The target was the anti-sigma factor antagonist from Paucidesulfovibrio.

Target sequence: MEFTVLEDTDGLRRVVLSGRMDAAGIKEIETAFNEAVGQSPHSVVADMGDVAFMASMGMGLLLRNARELAAQEKRLVLYRPQELVEEVMQIAGLQRLIPIEHDPDQAAARAKEA

Starting minibinder: SPLEKVIKELADLVNEIMDRHKGISPDTAEEILSELEKIAKGSYDPEELLESIDEKMDKALEKASDGDSEEIKSDSTKFNTLLFKLEQLVEELN

In silico complex, binder last:
């Protein structure tokens, strides 16, 4: 599993996630992801279009970082998760805590509403 | 308690998954059930146990998913959502 931090633009940080968000994948990136996202100077849009699988630790990572941003009056928005990945998150109730958007302009606008 | 209720639901699901998917090692199921019981009894470091449980089941279901069975996908979704709920309950105790 990998993630890339794009150059900050328009007062937002964008990150791109790829691979499997399972226990093994999260162990590889967790420290770097917490620094890049939870400690971001801006609200964050996380592009999930290339995430192939979501497990409990992946949802835990997303929620912990969303809470860390919210404590600083910032927001995490999830952009374009695949159908099966979004289904897992919805059943777990994660969409009630972290906005999910499929339109890139709405994702950016939603992140800036903080 | 909500914690004990979710652990019981997870243990029941582990047994159901084992009944449905004969390719999953009984040793893996026994390890997961033992780790769940340690969490129920108030383990000193439940986060390490949760990580172990997640890794074991994810690997077991991935190996059993020869041919992309809808039952494997359904069981994976159920397991991951219940385990996520348990993780949140454990986190609330910290």
């Amino acid at each position: 599993m990998e993630f890339t931090v794009l150059e900050d633009t328009d007062g937002l940080r964008r990150v791109v996630l790829s691979g499997r968000m399972d226990a093994a994948g999260i162990k590889e990136i967790e420290t770097a992801f917490n620094e890049a996202v939870g400690q971001s100077p801006h609200s964050v849009v996380a592009d999930m279009g290339d995430v192939a699988f979501m497990a409990s630790m992946g949802m835990g990572l997303l929620l912990r970082n969303a809470r860390e941003l919210a404590a600083q009056e910032k927001r995490l928005v999830l952009y374009r998760p695949q159908e099966l990945v979004e289904e897992v998150m919805q059943i777990a109730g994660l969409q009630r805590l972290i906005p999910i958007e499929h339109d890139p302009d709405q994702a950016a606008a939603r992140a800036k509403e903080a | 308690s909500p914690l004990e209720k979710v652990i019981k639901e997870l243990a029941d699901l582990v047994n159901e998954i084992m009944d449905r998917h004969k390719g999953i090692s009984p040793d893996t199921a026994e390890e997961i059930l033992s780790e769940l019981e340690k969490i129920a009894k108030g383990s000193y470091d439940p986060e390490e146990l949760l990580e172990s449980i997640d890794e074991k089941m994810d690997k077991a279901l991935e190996k059993a998913s020869d041919g992309d069975s809808e039952e494997i996908k359904s069981d994976s979704t159920k397991f991951n959502t219940l385990l996520f709920k348990l993780e949140q309950l454990v986190e609330e105790l910290n």

All structures and outcomes here were predicted by computation, and none was measured in an experiment.

The first variant, T81Y, was predicted to impair binding severely. In the starting design, T81 on helix 4 rested against target I91 and A92; with tyrosine there, the binder could not be placed reliably. The ring was probably too large for a position so close to the target helix.

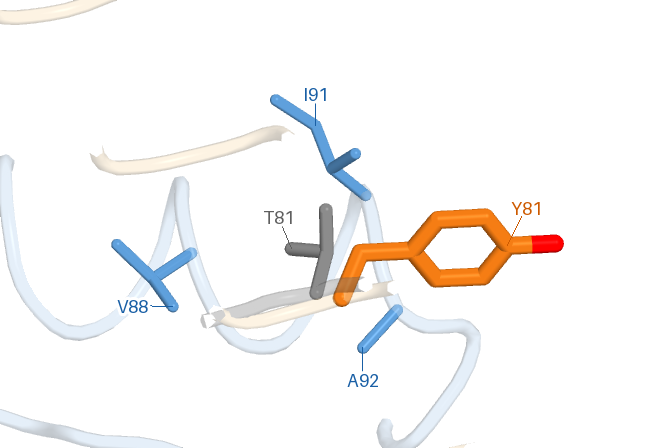
T81Y beside target V88, I91 and A92, with the old side chain gray, the new one orange and target residues blue. In every panel, a dashed line is a polar contact in that particular model; the discussion ignores those that don't recur across predictions.

With F84A and Q88K together, the modelled interface deteriorated sharply. Binder F84 had sat in a largely hydrophobic pocket formed by target S56, M59, L63, A92 and L94, while binder Q88 hydrogen-bonded to target R67. No dependable complex emerged. Alanine would leave the pocket empty and lysine would bring a positive charge toward arginine, so either could have contributed.

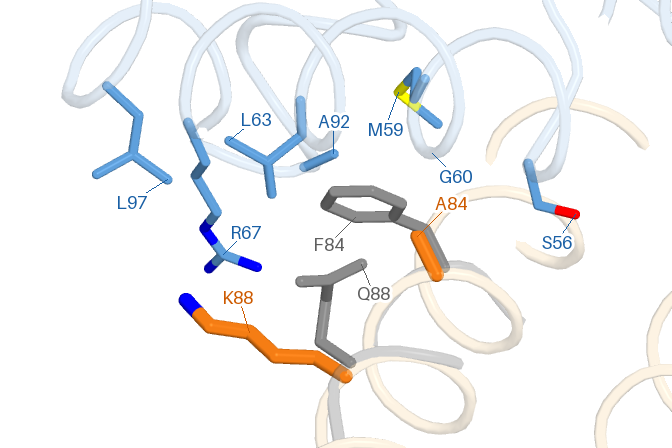
F84A and Q88K laid onto the earlier design's pose, near target S56, M59, L63, R67 and A92.

S76F was predicted to be very harmful. The original serine, on helix 4, only grazed target F53. Two aromatic rings can pack well together, but this variant had no well-defined binding mode, perhaps because there was too little room for a second ring.

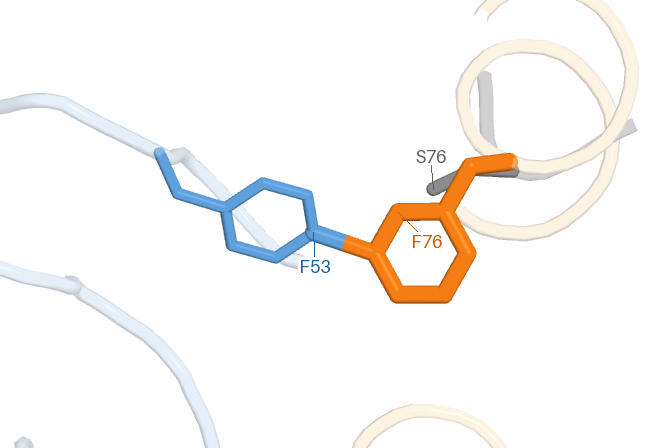
S76F next to target F53.

The N80L variant was predicted to bind more weakly. Binder N80 had lain against target A55 and hydrogen-bonded to the backbone of target S56. Leucine is similar in size, but its side chain cannot form that bond, which may explain why the binder's placement became uncertain.

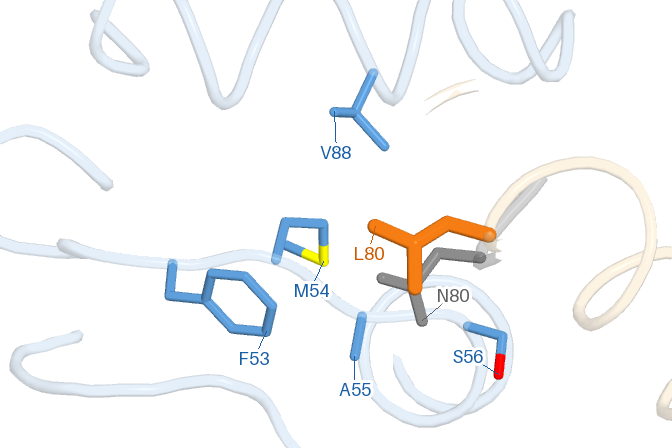
N80L among target F53, M54, A55, S56 and V88.

K73R, also made on the starting design, improved the modelled interface. Both lysine and arginine at this helix 4 position just brushed target L84, so the contacts did not explain the gain. The K73R variant became the working design.

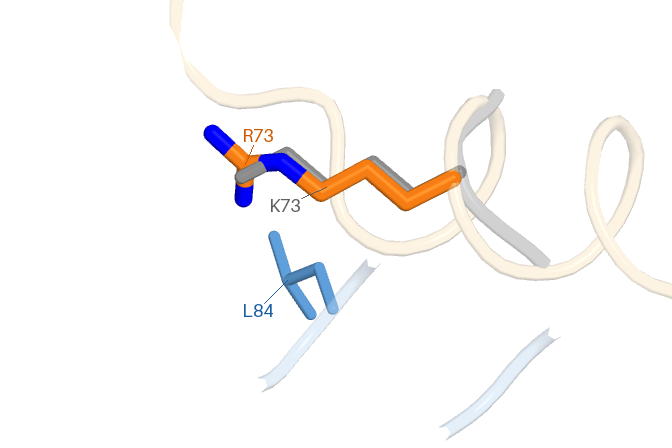
K73R next to target L84.

E91D was predicted to be harmless, with no clear benefit. Binder E91 made only marginal contact with target R64 and R67 in the working design, whereas the shorter aspartate formed a salt bridge with R67. An ion pair at the rim may add little because water competes for both charges. Glutamate was retained.

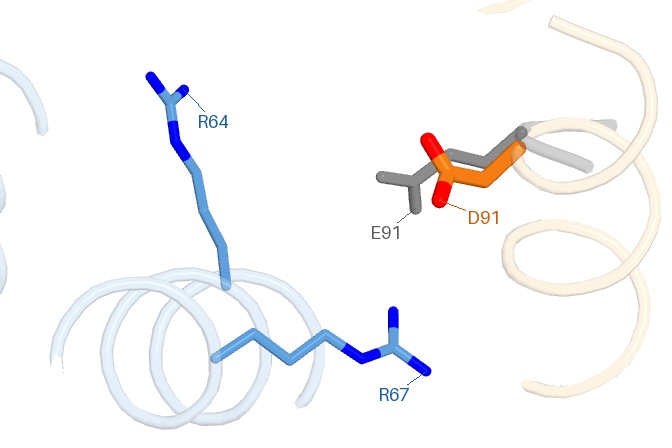
E91D with target R64 and R67.

Q88E was predicted to impair binding. On helix 4, the glutamine's hydrogen bond to target R67 became a salt bridge. Although the charges matched, stripping water from a carboxylate near the target's hydrophobic patch may have cost more than the pairing returned. The mutation was dropped.

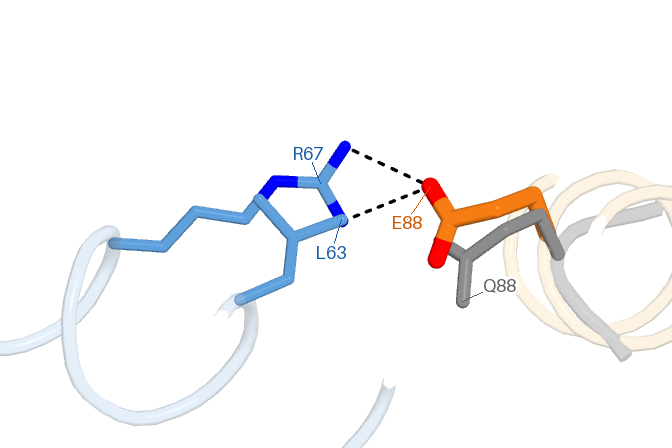
Q88E beside target L63 and R67.

The pair E87I and Q88V left predicted binding about the same. Binder I87 still touched target S56 but lacked the glutamate's hydrogen bond, and binder V88 traded the bond to target R67 for packing against A92, G93 and L94. The binder also shifted: its E47 gained salt bridges to target R64 and R67, and its F84 reached target A55. Meanwhile, binder D54 lost its contact with target A23 and its bond to the M57 backbone, and binder N80 left target A55. Gains and losses apparently cancelled, and neither mutation was kept.

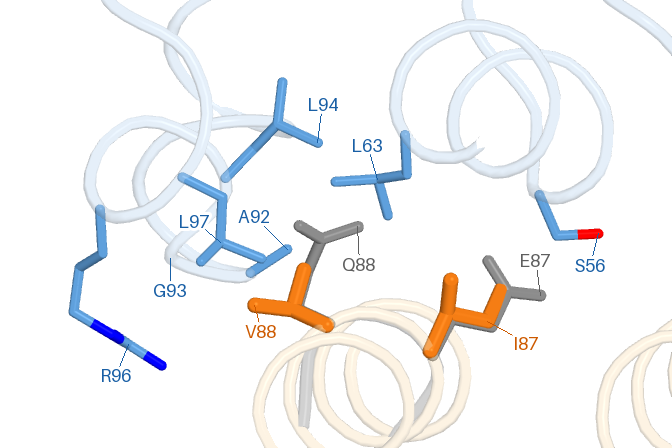
E87I and Q88V with the old binder laid onto the new pose, near target S56, L63, A92, G93 and L94.

A variant carrying L83P and F84Y was predicted to bind far more weakly. Binder L83 had touched target S56, next to the pocket holding binder F84, and the altered binder found no convincing position. Proline could have disrupted helix 4, and tyrosine's hydroxyl may have suited the nonpolar pocket poorly; the two effects could not be separated.

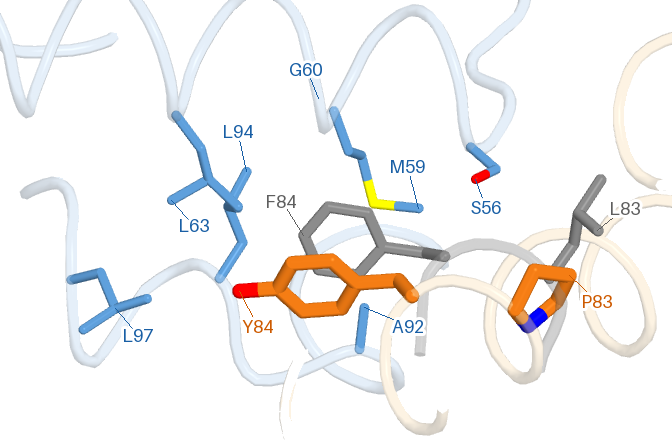
L83P and F84Y with target S56, M59, G60, L63, A92 and L94.

When E51Y was combined with F84Y, the modelled interface deteriorated greatly. Binder E51, on helix 3, had packed against target K27 and M57 and formed a salt bridge with K27, which tyrosine cannot replace. No trustworthy structure of the complex resulted. Suspicion fell on F84Y because both variants containing it fared badly, but it was never tested alone. The working design still carried only K73R.

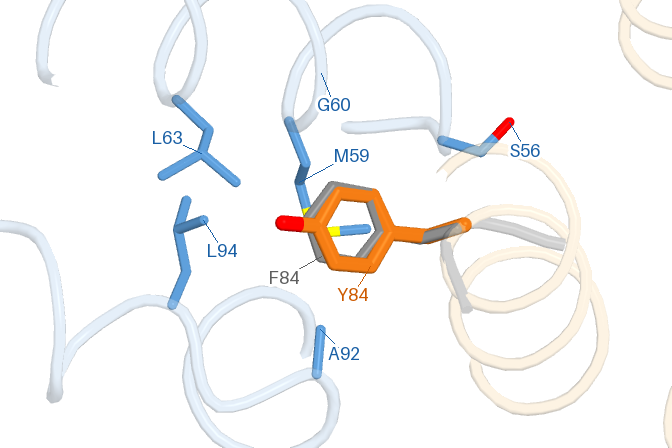
F84Y among target S56, M59, G60, L63, A92 and L94.

T81V was predicted to be helpful. Valine lay against target I91 and A92 just as threonine had, but with a methyl group in place of the hydroxyl. Taken with T81Y, this suggested that the site favored a compact, nonpolar side chain. The mutation joined the working design.

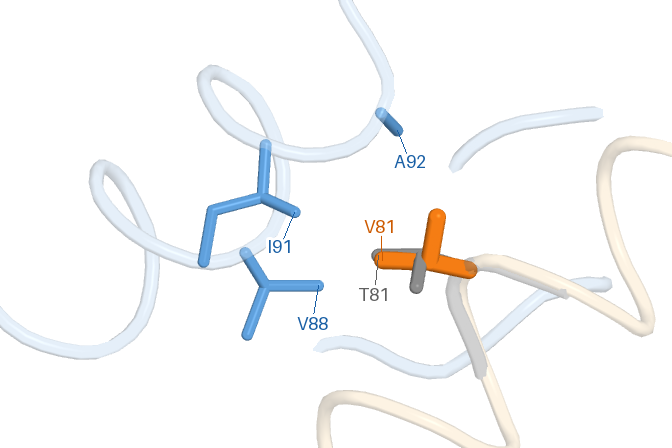
T81V beside target V88, I91 and A92.

D58Y with E87N was predicted to be harmful. On helix 3, binder D58 had been close to the like-charged target D22; tyrosine removed that charge, packed against target R20 and F53, and hydrogen-bonded to R20. However, the shorter N87 on the binder lost the glutamate's hydrogen bond to target S56. Binder D54 and N80 also lost bonds to that serine, and binder T77 lost contact with target V88. These losses may have outweighed the new contacts, which included a backbone hydrogen bond between binder F84 and target S56. The pair was set aside.

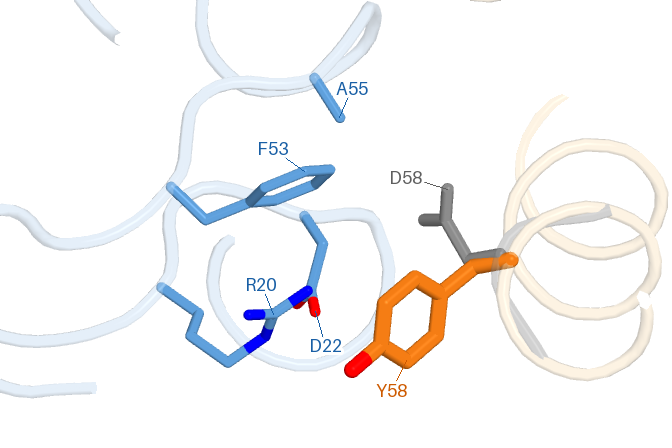
D58Y with target R20, D22, F53 and A55.

The variant with V81M and E87Q was predicted to bind more weakly. Methionine kept the contacts with target I91 and A92, and binder T77 also reached I91. Binder Q87 lay against target M57, without the former hydrogen bond to target S56. Either the longer side chain at 81 or the altered contacts at 87 could have been responsible, and neither was carried forward.

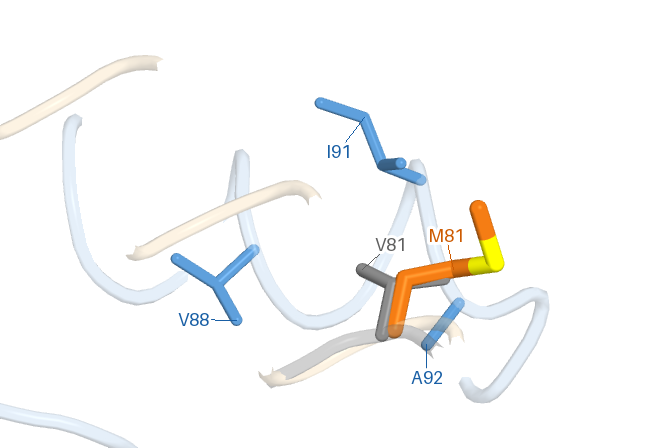
V81M near target V88, I91 and A92.

E47R and D58N together were predicted to improve binding. Binder E47 had no stable partner, whereas arginine formed a salt bridge with target E30, despite approaching the positive target R64. Binder N58 removed the negative charge near target D22 and settled against target F53, while binder D54 gained a hydrogen bond to the backbone of target A23. Better charge matching along helix 3 was a plausible cause, although neither mutation was isolated. Both entered the working design.

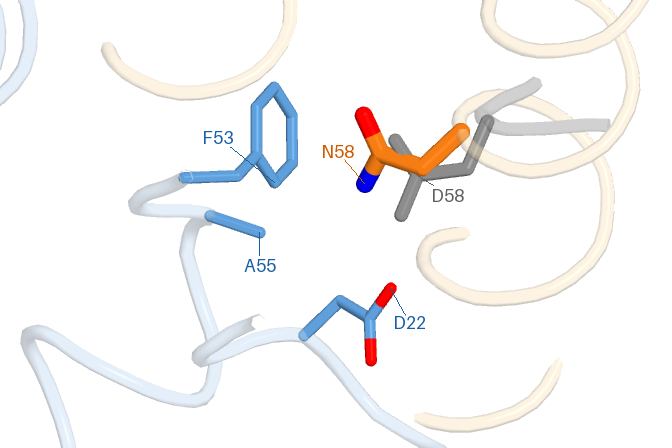
D58N with target D22, F53 and A55.

With D54E and T77I, the modelled interface improved greatly. Binder E54 kept the aspartate's packing against target A23 and M57 and its hydrogen bonds to their backbones and to S56. One methylene longer, it also contacted target D22 and A55 and bonded to the S56 backbone. Target A23 and S56 lie at the starts of helices, where free backbone NH groups generally suit a carboxylate. On helix 4, binder T77 had packed only against target V88, while isoleucine covered target E87 and I91 as well. Binder E55 also gained contact with target A23. Longer polar reach and broader nonpolar packing may both have helped, and the pair was kept.

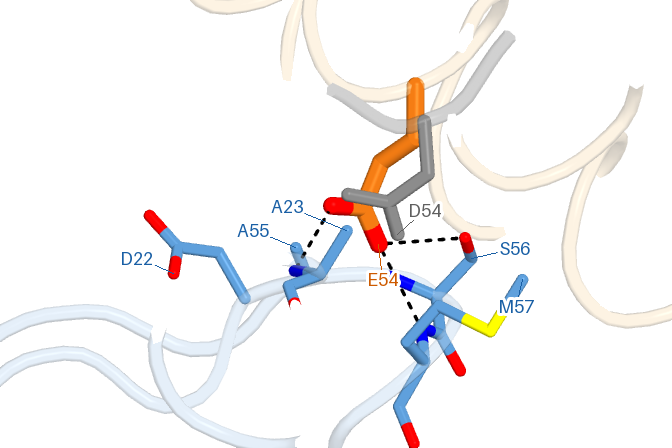
D54E among target D22, A23, A55, S56 and M57.

E91D, tried again on this working design, left the modelled interface essentially unchanged. Binder E91 only skimmed target R64, and aspartate made no persistent contact, consistent with a peripheral position. The mutation was not adopted.

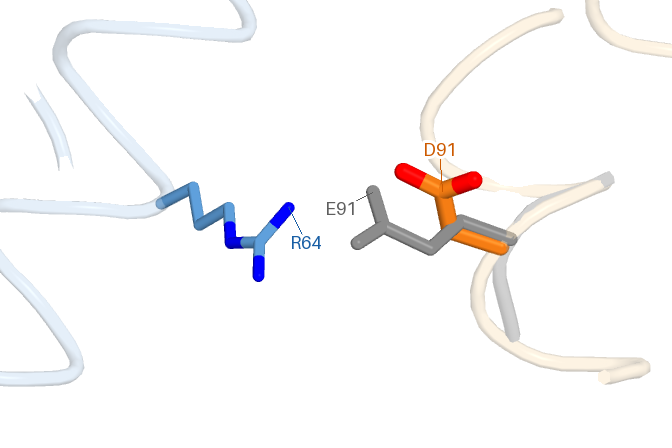
E91D near target R64.

S34D with E87I was predicted to be harmless but no real help. Binder position 34, on helix 2, had no lasting target contact with either side chain. Binder I87 preserved the packing against target S56 and M57 while giving up the hydrogen bond to S56, suggesting that packing mattered more here than the bond. The working design stayed as it was.

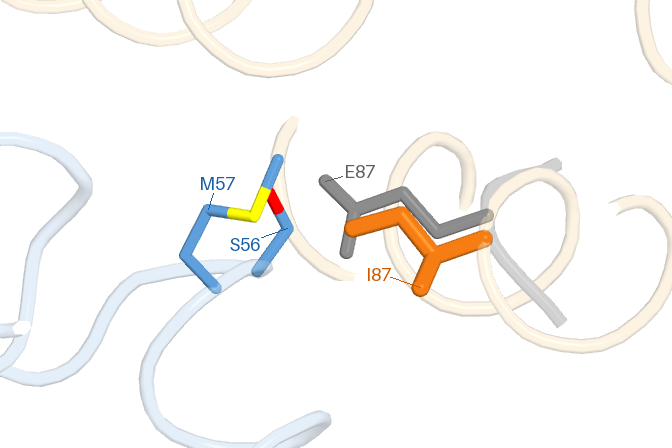
E87I beside target S56 and M57.

The best design overall carried E47R, D54E, D58N, K73R, T77I and T81V, and was predicted to bind far more tightly than the starting minibinder.

Final sequence: SPLEKVIKELADLVNEIMDRHKGISPDTAEEILSELEKIAKGSYDPRELLESIEEKMNKALEKASDGDSEEIRSDSIKFNVLLFKLEQLVEELN

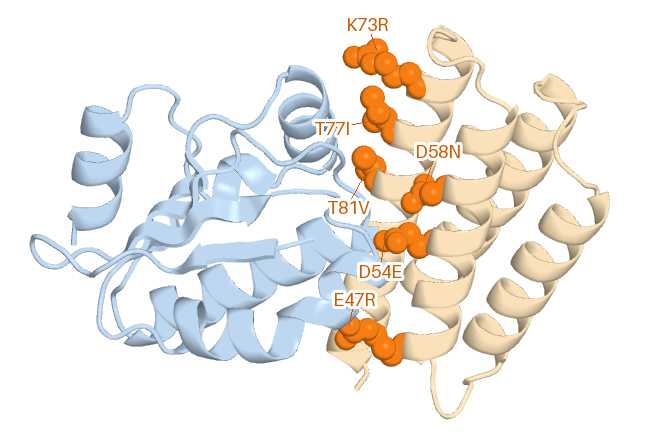
The whole final complex, with the target pale blue, the binder pale orange and side chains that differ from the start as orange spheres.

Against this target, the predictions favored a nonpolar center on binder helix 4: phenylalanine at 84 in the pocket lined by target M59, L63, A92 and L94, a compact valine at 81 against target I91 and A92, and isoleucine at 77 over target V88 and I91. Beside it, they favored polar side chains able to bond to the target backbone, with binder E54 reaching target A23, S56 and M57, and binder N80 reaching S56. Around the edge, the favored binder had a neutral N58 against target F53 and an uncharged Q88 by target R67. Its R47, E51, E62 and R73 paired with target E30, K27, R20 and E87, respectively, in the final model. Support for the choices at binder positions 47, 51, 54, 58, 77 and 84 came only from paired mutations, and position 62 was never varied. Binder position 87 accepted glutamate or isoleucine, both packed against target S56, and position 91 accepted either acid.

The predictions disfavored aromatic bulk at binder positions 76 and 81, leucine at 80 and glutamate at 88, along with the combinations that replaced F84 or put proline in helix 4. A new salt bridge alone was no assurance of tighter predicted binding.